The target is a UbiC transcription regulator-associated domain-containing protein from a Candidatus Rokubacteria bacterium, possibly just one domain of it.

Target sequence: MNRQYYALTSQNPQLLGWRIVGLGVTAAEAERVAIATLPPLRADDLFAQTDHRNLRIVSRTEARRRYGITDHVVTSYYETDADRFLGDHQEA

The binder is a nanobody, numbered sequentially along its chain, that starts as: DVQLQESGGGLVQAGGSLRLSCAASGSTSSFFAMGWWRQAPGKEREFVARILDDGDKYLADSVKGRFTISIDSAENTLALQMNRLKPEDTAVYYCFAYQNGAYWGQGTQVTVSS

Predicted structure:
């Protein structure tokens, strides 16, 4: 892939690490994708506030070297795997 | 290389409260989910609660309204606040974290006496 920029955020980097919320050929594109992906900011939504506050736009190289973004994490951005981890505990 | 360590278990009277914590150490990768399972003597492991990496929460029906799962930003831990404890909550509580497979803690004993 020729994408060079990753938008990353985390609810708590020391606990959960970092996750991808946007990709782009430019930093501006990656940021726009992330803003469209994240829930809108609301005064009563602390999780949304945290994700917007922790948003980082970094190069692919920096994402891998400094933010722990592995091939698995990149693959998971394209797939939603979390519900299967919990077995049959899926919510509608 | 990821290790999960639970703390906060103990003995408590029915109706009381406990707060469990789980810290991650080692090469922390991106976790898509963290949560808690429990196992009572002679029973299968039972799901308790989980939180997704965007903050979405889910709790088992047996603990809804009594337990709260959260991320403690001061300690950088996963927390399980357990209120109005009942003897049937007695179990070993295991922290888990998921990325490309599950990581499990060693467990912390919670004992609720009547």
């Amino acid at each position: 892939m020729n994408r060079q920029y990753y938008a990353l955020t985390s609810q708590n980097p020391q606990l959960l690490g970092w996750r991808i919320v946007g990709l782009g050929v430019t930093a501006a594109e990656a940021e726009r994708v992330a803003i469209a992906t994240l829930p809108p900011l609301r005064a009563d939504d602390l999780f949304a506030q945290t994700d917007h506050r922790n948003l980082r736009i970094v190069s692919r190289t920096e994402a891998r070297r400094r933010y722990g973004i592995t091939d698995h994490v990149v693959t998971s951005y394209y797939e939603t795997d979390a519900d299967r981890f919990l077995g049959d505990h899926q919510e509608a | 290389d990821v290790q999960l360590q639970e703390s906060g278990g103990g003995l408590v009277q029915a109706g009381g409260s406990l707060r469990l914590s789980c810290a991650a150490s080692g090469s922390t990768s991106s976790f898509f989910a963290m949560g808690w399972w429990r196992q009572a003597p002679g029973k299968e492991r039972e799901f308790v609660a989980r939180i997704l990496d965007d903050g979405d929460k889910y709790l088992a029906d047996s603990v809804k309204g009594r337990f709260t799962i959260s991320i403690d930003s001061a300690e950088n831990t996963l927390a399980l606040q357990m209120n109005r404890l009942k003897p049937e909550d007695t179990a070993v509580y295991y922290c888990f974290a998921y990325q490309n497979g599950a990581y499990w803690g060693q467990g912390t004993q919670v004992t609720v006496s009547s």

The site spans the target's helical L15 and L16, strand residue R19, the helix bearing H72, and the stretch around F85. All structures and binding outcomes here are computed, not measured. Each design is compared with the template, the best design so far.

Might a design with D54E, Y58N, F96G and Y98F be expected to bind more poorly? No; binding should be similar, and the template stays. As the pose shifts, positions 58 and 96 lose their target contacts and E54 nears the target's like-charged D81. F98 trades the target's F85 for D88 and H89, and new packing elsewhere may offset the losses.

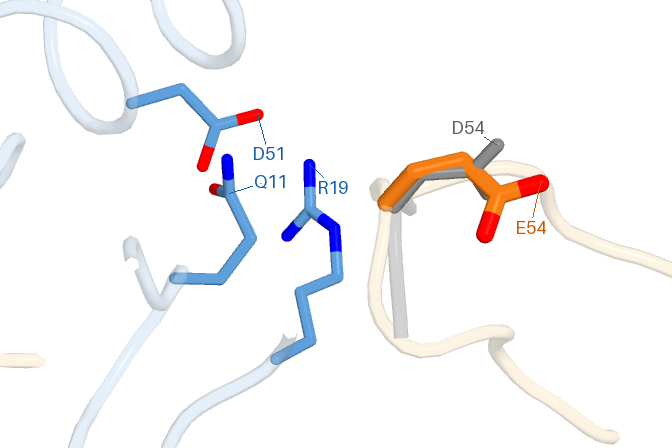
D54E near the target's Q11, R19 and D51, with the old side chain gray, the new one orange and target residues blue. Throughout, dashed lines are the polar contacts of just the one model drawn; the text goes by what most predictions agree on, which may be fewer bonds.

Is it correct to say that F32W outperforms the template? No; it is predicted to underperform. F32, in CDR1, rests against the target's H72 and S76. Tryptophan may be too bulky there, though no reliable pose emerges to confirm this.

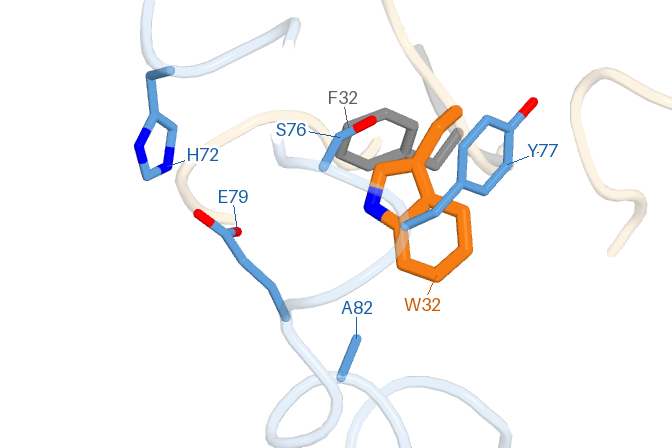
F32W beside the target's H72, S76 and Y77.

Does a design with I51Q, K57P, Y58F and F96L hold the target as well as before? No, its predicted hold is far weaker. In the template, I51 and K57 lie against the target's F47, Y58 against H89 and E91, and F96 against F85. The variant cannot be placed confidently, and no single swap can be blamed.

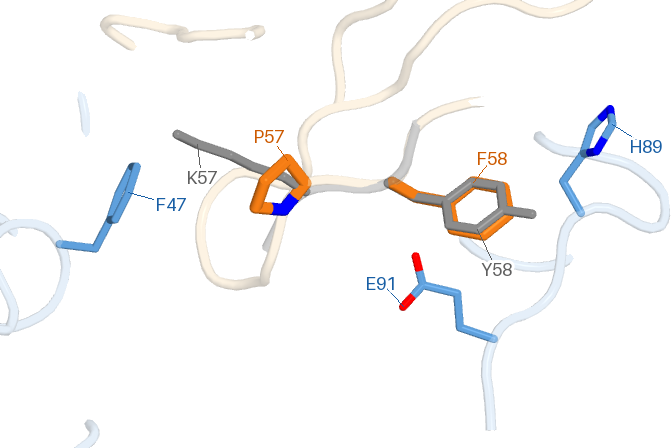
Y58F and K57P laid onto the earlier pose, near the target's F47, H89 and E91.

Would F31W, F32N, F96A and A102F together tighten or loosen the grip? They are predicted to loosen it greatly. Three of the swaps replace rings that touch the target, including F31 at the target's L16, while A102 has no steady contact. Without a dependable pose, the cause stays unclear.

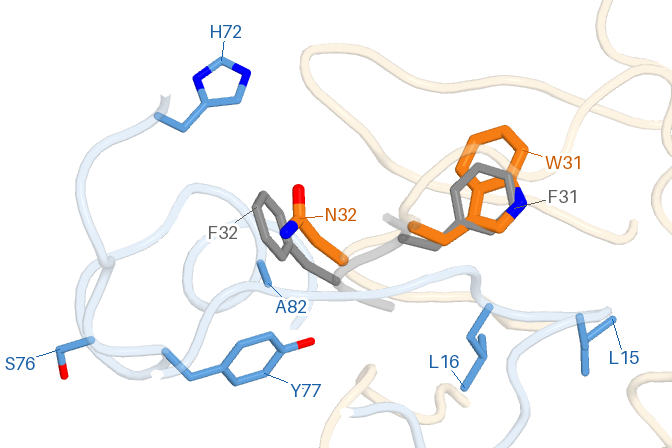
F31W and F32N with the target's L15, L16, H72 and S76.

Will the target be bound less tightly after N100D? No, about equally tightly in the prediction, so the template stands. This CDR3 position loses its backbone hydrogen bond to the target's H72 but still leans on it, suggesting that the bond is dispensable.

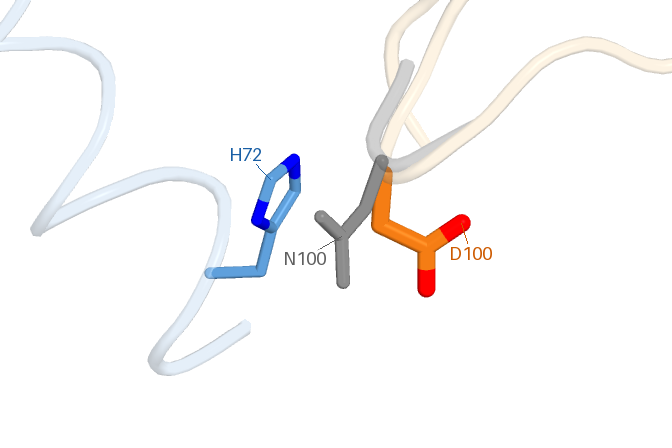
N100D next to the target's H72.

Might F96N be expected to bind more poorly? No; binding should be similar, and the swap is not kept. CDR3 gives up this ring's contact with the target's F85, while framework W37 reaches the target's D88, perhaps compensating.

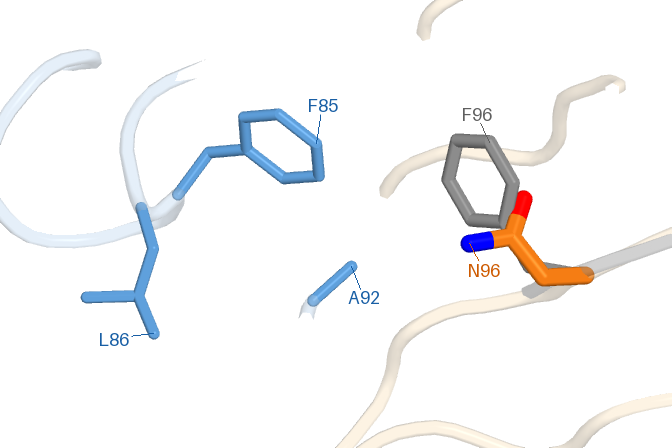
F96N near the target's F85 and L86.

Is it correct to say that D54Q outperforms the template? No; it is predicted to fall far short, with no trustworthy pose. D54, in CDR2, only grazes the target's Q11, R19, F47 and D51, which hardly explains the drop. Since the design containing E54 held level, negative charge may matter here.

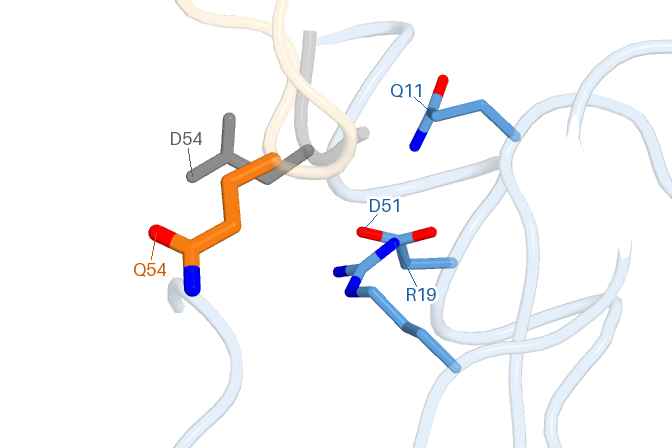
D54Q laid onto the earlier pose, near the target's Q11, R19 and D51.

Does Y98V hold the target as well as before? No, it is modelled as holding less well. The smaller side chain meets the target's L86 instead of F85, and the pose moves. Despite some new packing, the binder loses contacts with the target's V73 and S76 and its hydrogen bond to H72, a plausible cost.

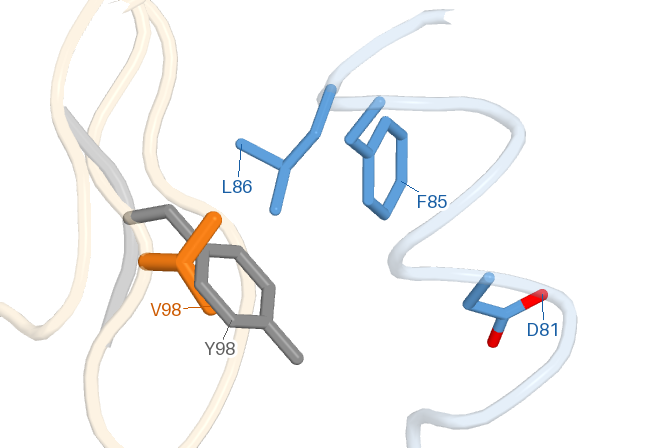
Y98V with the target's D81, F85 and L86.

Would T28Y, F31R, L52G and G55A tighten or loosen the grip? Loosen it, by prediction. R31 adds a hydrogen bond to the backbone of the target's L15, and A55 settles against the target's Q11 and F47, while Y28 and G52 make only glancing contact. The shifted pose sheds packing on the target's V73 and S76, and I51 leaves the target's F47, which may outweigh the gains.

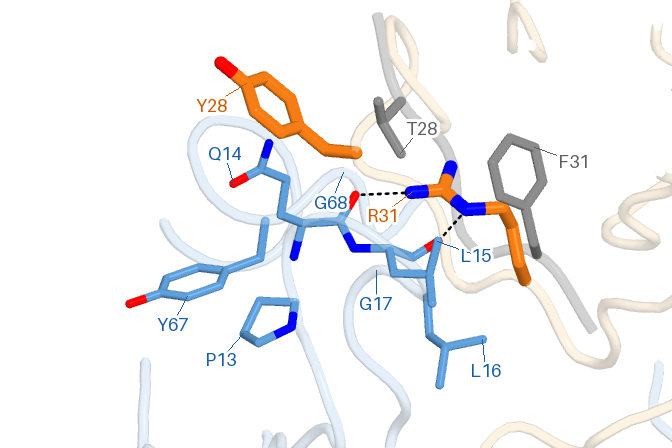
T28Y and F31R near the target's L15, L16, G17 and Y67.

Will the target be bound less tightly after F32K, Y58K, Y98R and N100G? No, more tightly in the prediction, and this design becomes the template. In a shifted pose, K58 leaves the target's H89 and E91 for a salt bridge with D88 and a hydrogen bond to the R84 backbone. R98 exchanges packing on the target's F85 for a salt bridge with D83 and contact with L86. K32 and G100 now just brush the target. Positive charge seems to suit this acidic stretch, though no swap is tested alone.

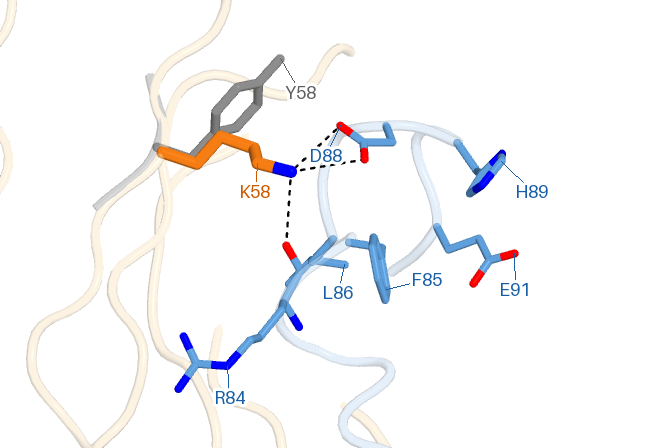
Y58K with the target's R84, D88, H89 and E91.

Might F96D be expected to bind more poorly? Yes, poorer binding is expected. F96 now rests on the target's L86, whereas aspartate hydrogen-bonds to the target's Y78. The pose shifts and contacts with the target's V73, G87 and Q90 disappear. Neutral asparagine was tolerated in the earlier template, so the added charge may be at fault.

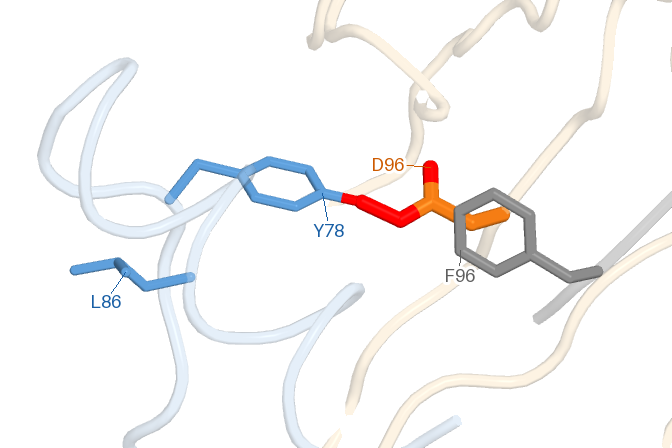
F96D with the target's Y78 and L86.

Is it correct to say that L52M outperforms the template? No; predicted performance is on par, so leucine stays. Both side chains lie against the target's D83 and R84, suggesting that either nonpolar chain serves at this CDR2 position.

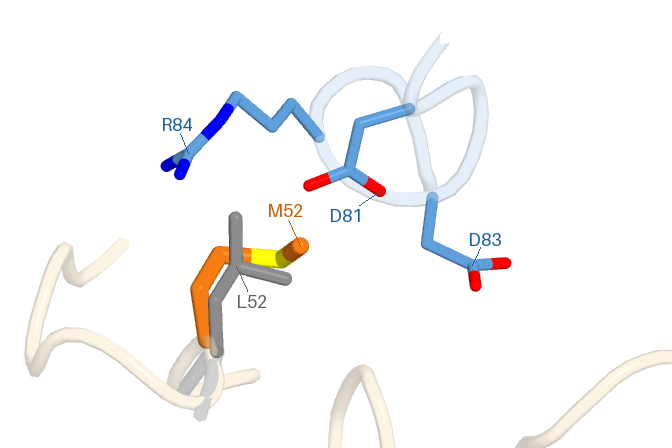
L52M beside the target's D81, D83 and R84.

Does D53P hold the target as well as before? No, its computed hold is far weaker, and its placement is uncertain. D53 packs against the target's R19 and hydrogen-bonds to it through the backbone. Proline stiffens the backbone and lacks an amide hydrogen, which could disrupt that arrangement.

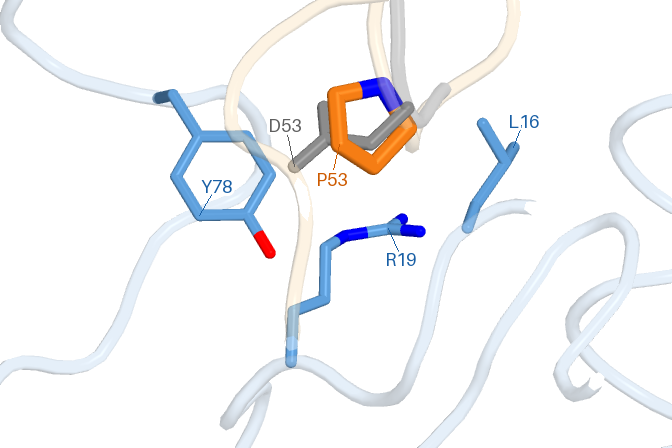
D53P near the target's L16 and R19.

Would F31I tighten or loosen the grip? It should tighten it, and the swap enters the template. Isoleucine keeps the packing and backbone pairing with the target's L16, while the binder's T28 and S30 gain backbone hydrogen bonds to the target's G17 and L16. A smaller hydrophobic side chain may let CDR1 settle closer.

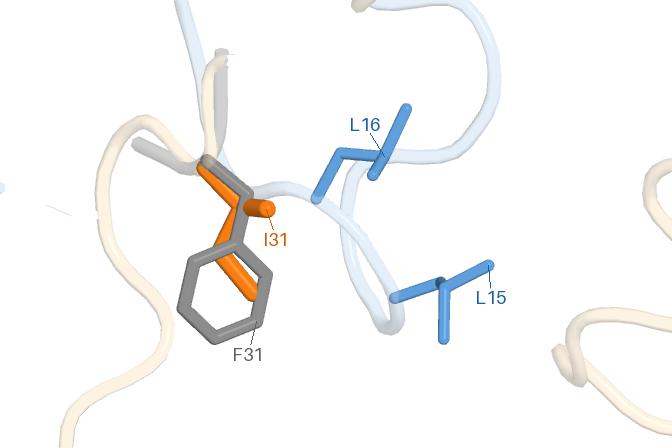
F31I against the target's L15 and L16.

Will the target be bound less tightly after I31N? Yes, less tightly in the prediction. Asparagine keeps the contacts with the target's L16 and adds a hydrogen bond to the L15 backbone, as arginine did, while K58 loses its packing on the target's D88. The leucine patch appears to prefer a nonpolar partner to that extra bond.

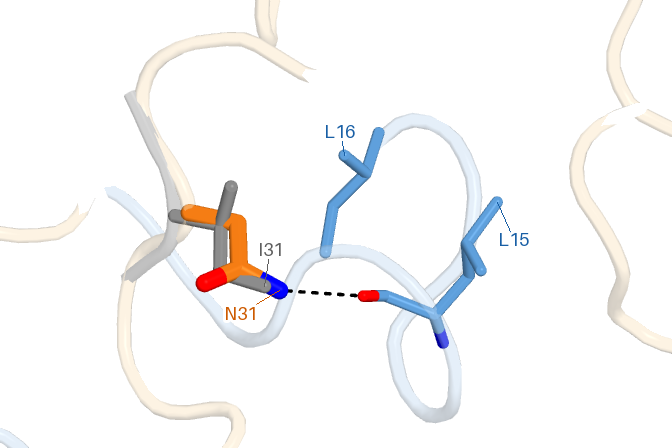
I31N against the target's L15 and L16.

Might S30G be expected to bind more poorly? No; it should bind better, and it becomes the template. Serine hydrogen-bonds to the backbone of the target's L16 and W18 and touches V73; glycine pairs backbone to backbone with W18. The binder's I31 loses its bond to L16, but S29 now packs on W18 and bonds to its backbone. Glycine's flexibility probably permits this rearrangement.

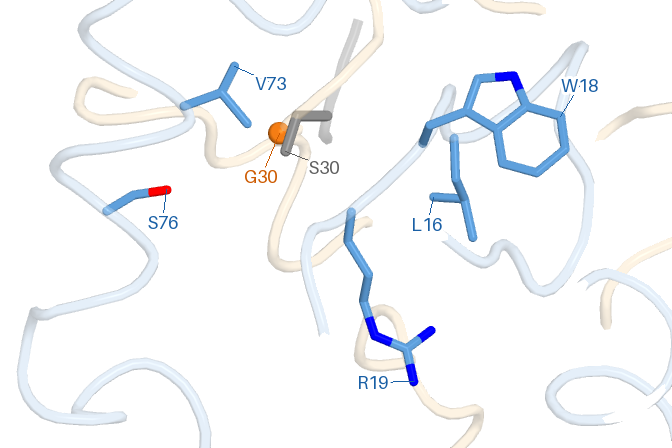
S30G with the target's L16, W18 and V73.

The best design overall carries S30G, F31I, F32K, Y58K, Y98R and N100G. It is predicted to bind far better than the starting nanobody, with a confidently modelled interface.

Final sequence: DVQLQESGGGLVQAGGSLRLSCAASGSTSGIKAMGWWRQAPGKEREFVARILDDGDKKLADSVKGRFTISIDSAENTLALQMNRLKPEDTAVYYCFARQGGAYWGQGTQVTVSS

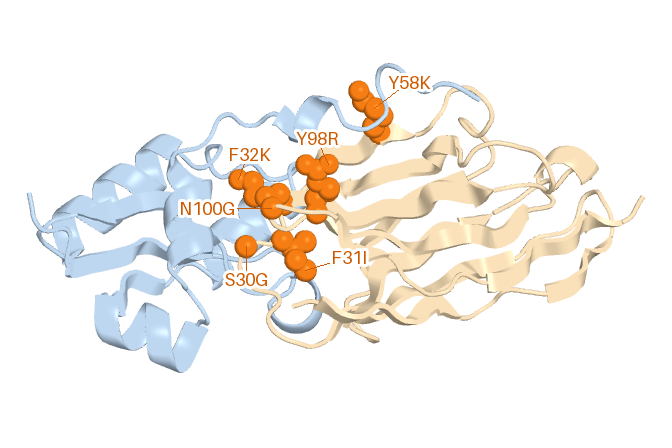
The whole final complex, with the target pale blue, the binder pale orange and side chains that differ from the start as orange spheres.

The predictions favor a CDR1 that hydrogen-bonds along the backbone of the target's G17 and W18, with glycine at 30 and a compact hydrophobic residue at 31, beside M34, covering the target's L15 and L16. They favor positive side chains at binder positions 58 and 98, facing the target's D88 and D83, although these arrived in a group. The binder's D54 and D56 form salt bridges with the target's R84 in the final pose, D53 holds R19, and nonpolar L52 and F96 rest on R84 and L86 respectively. The swaps to avoid, by prediction, are proline at 53, glutamine at 54, a polar residue at 31, tryptophan at 32, aspartate at 96 and valine at 98.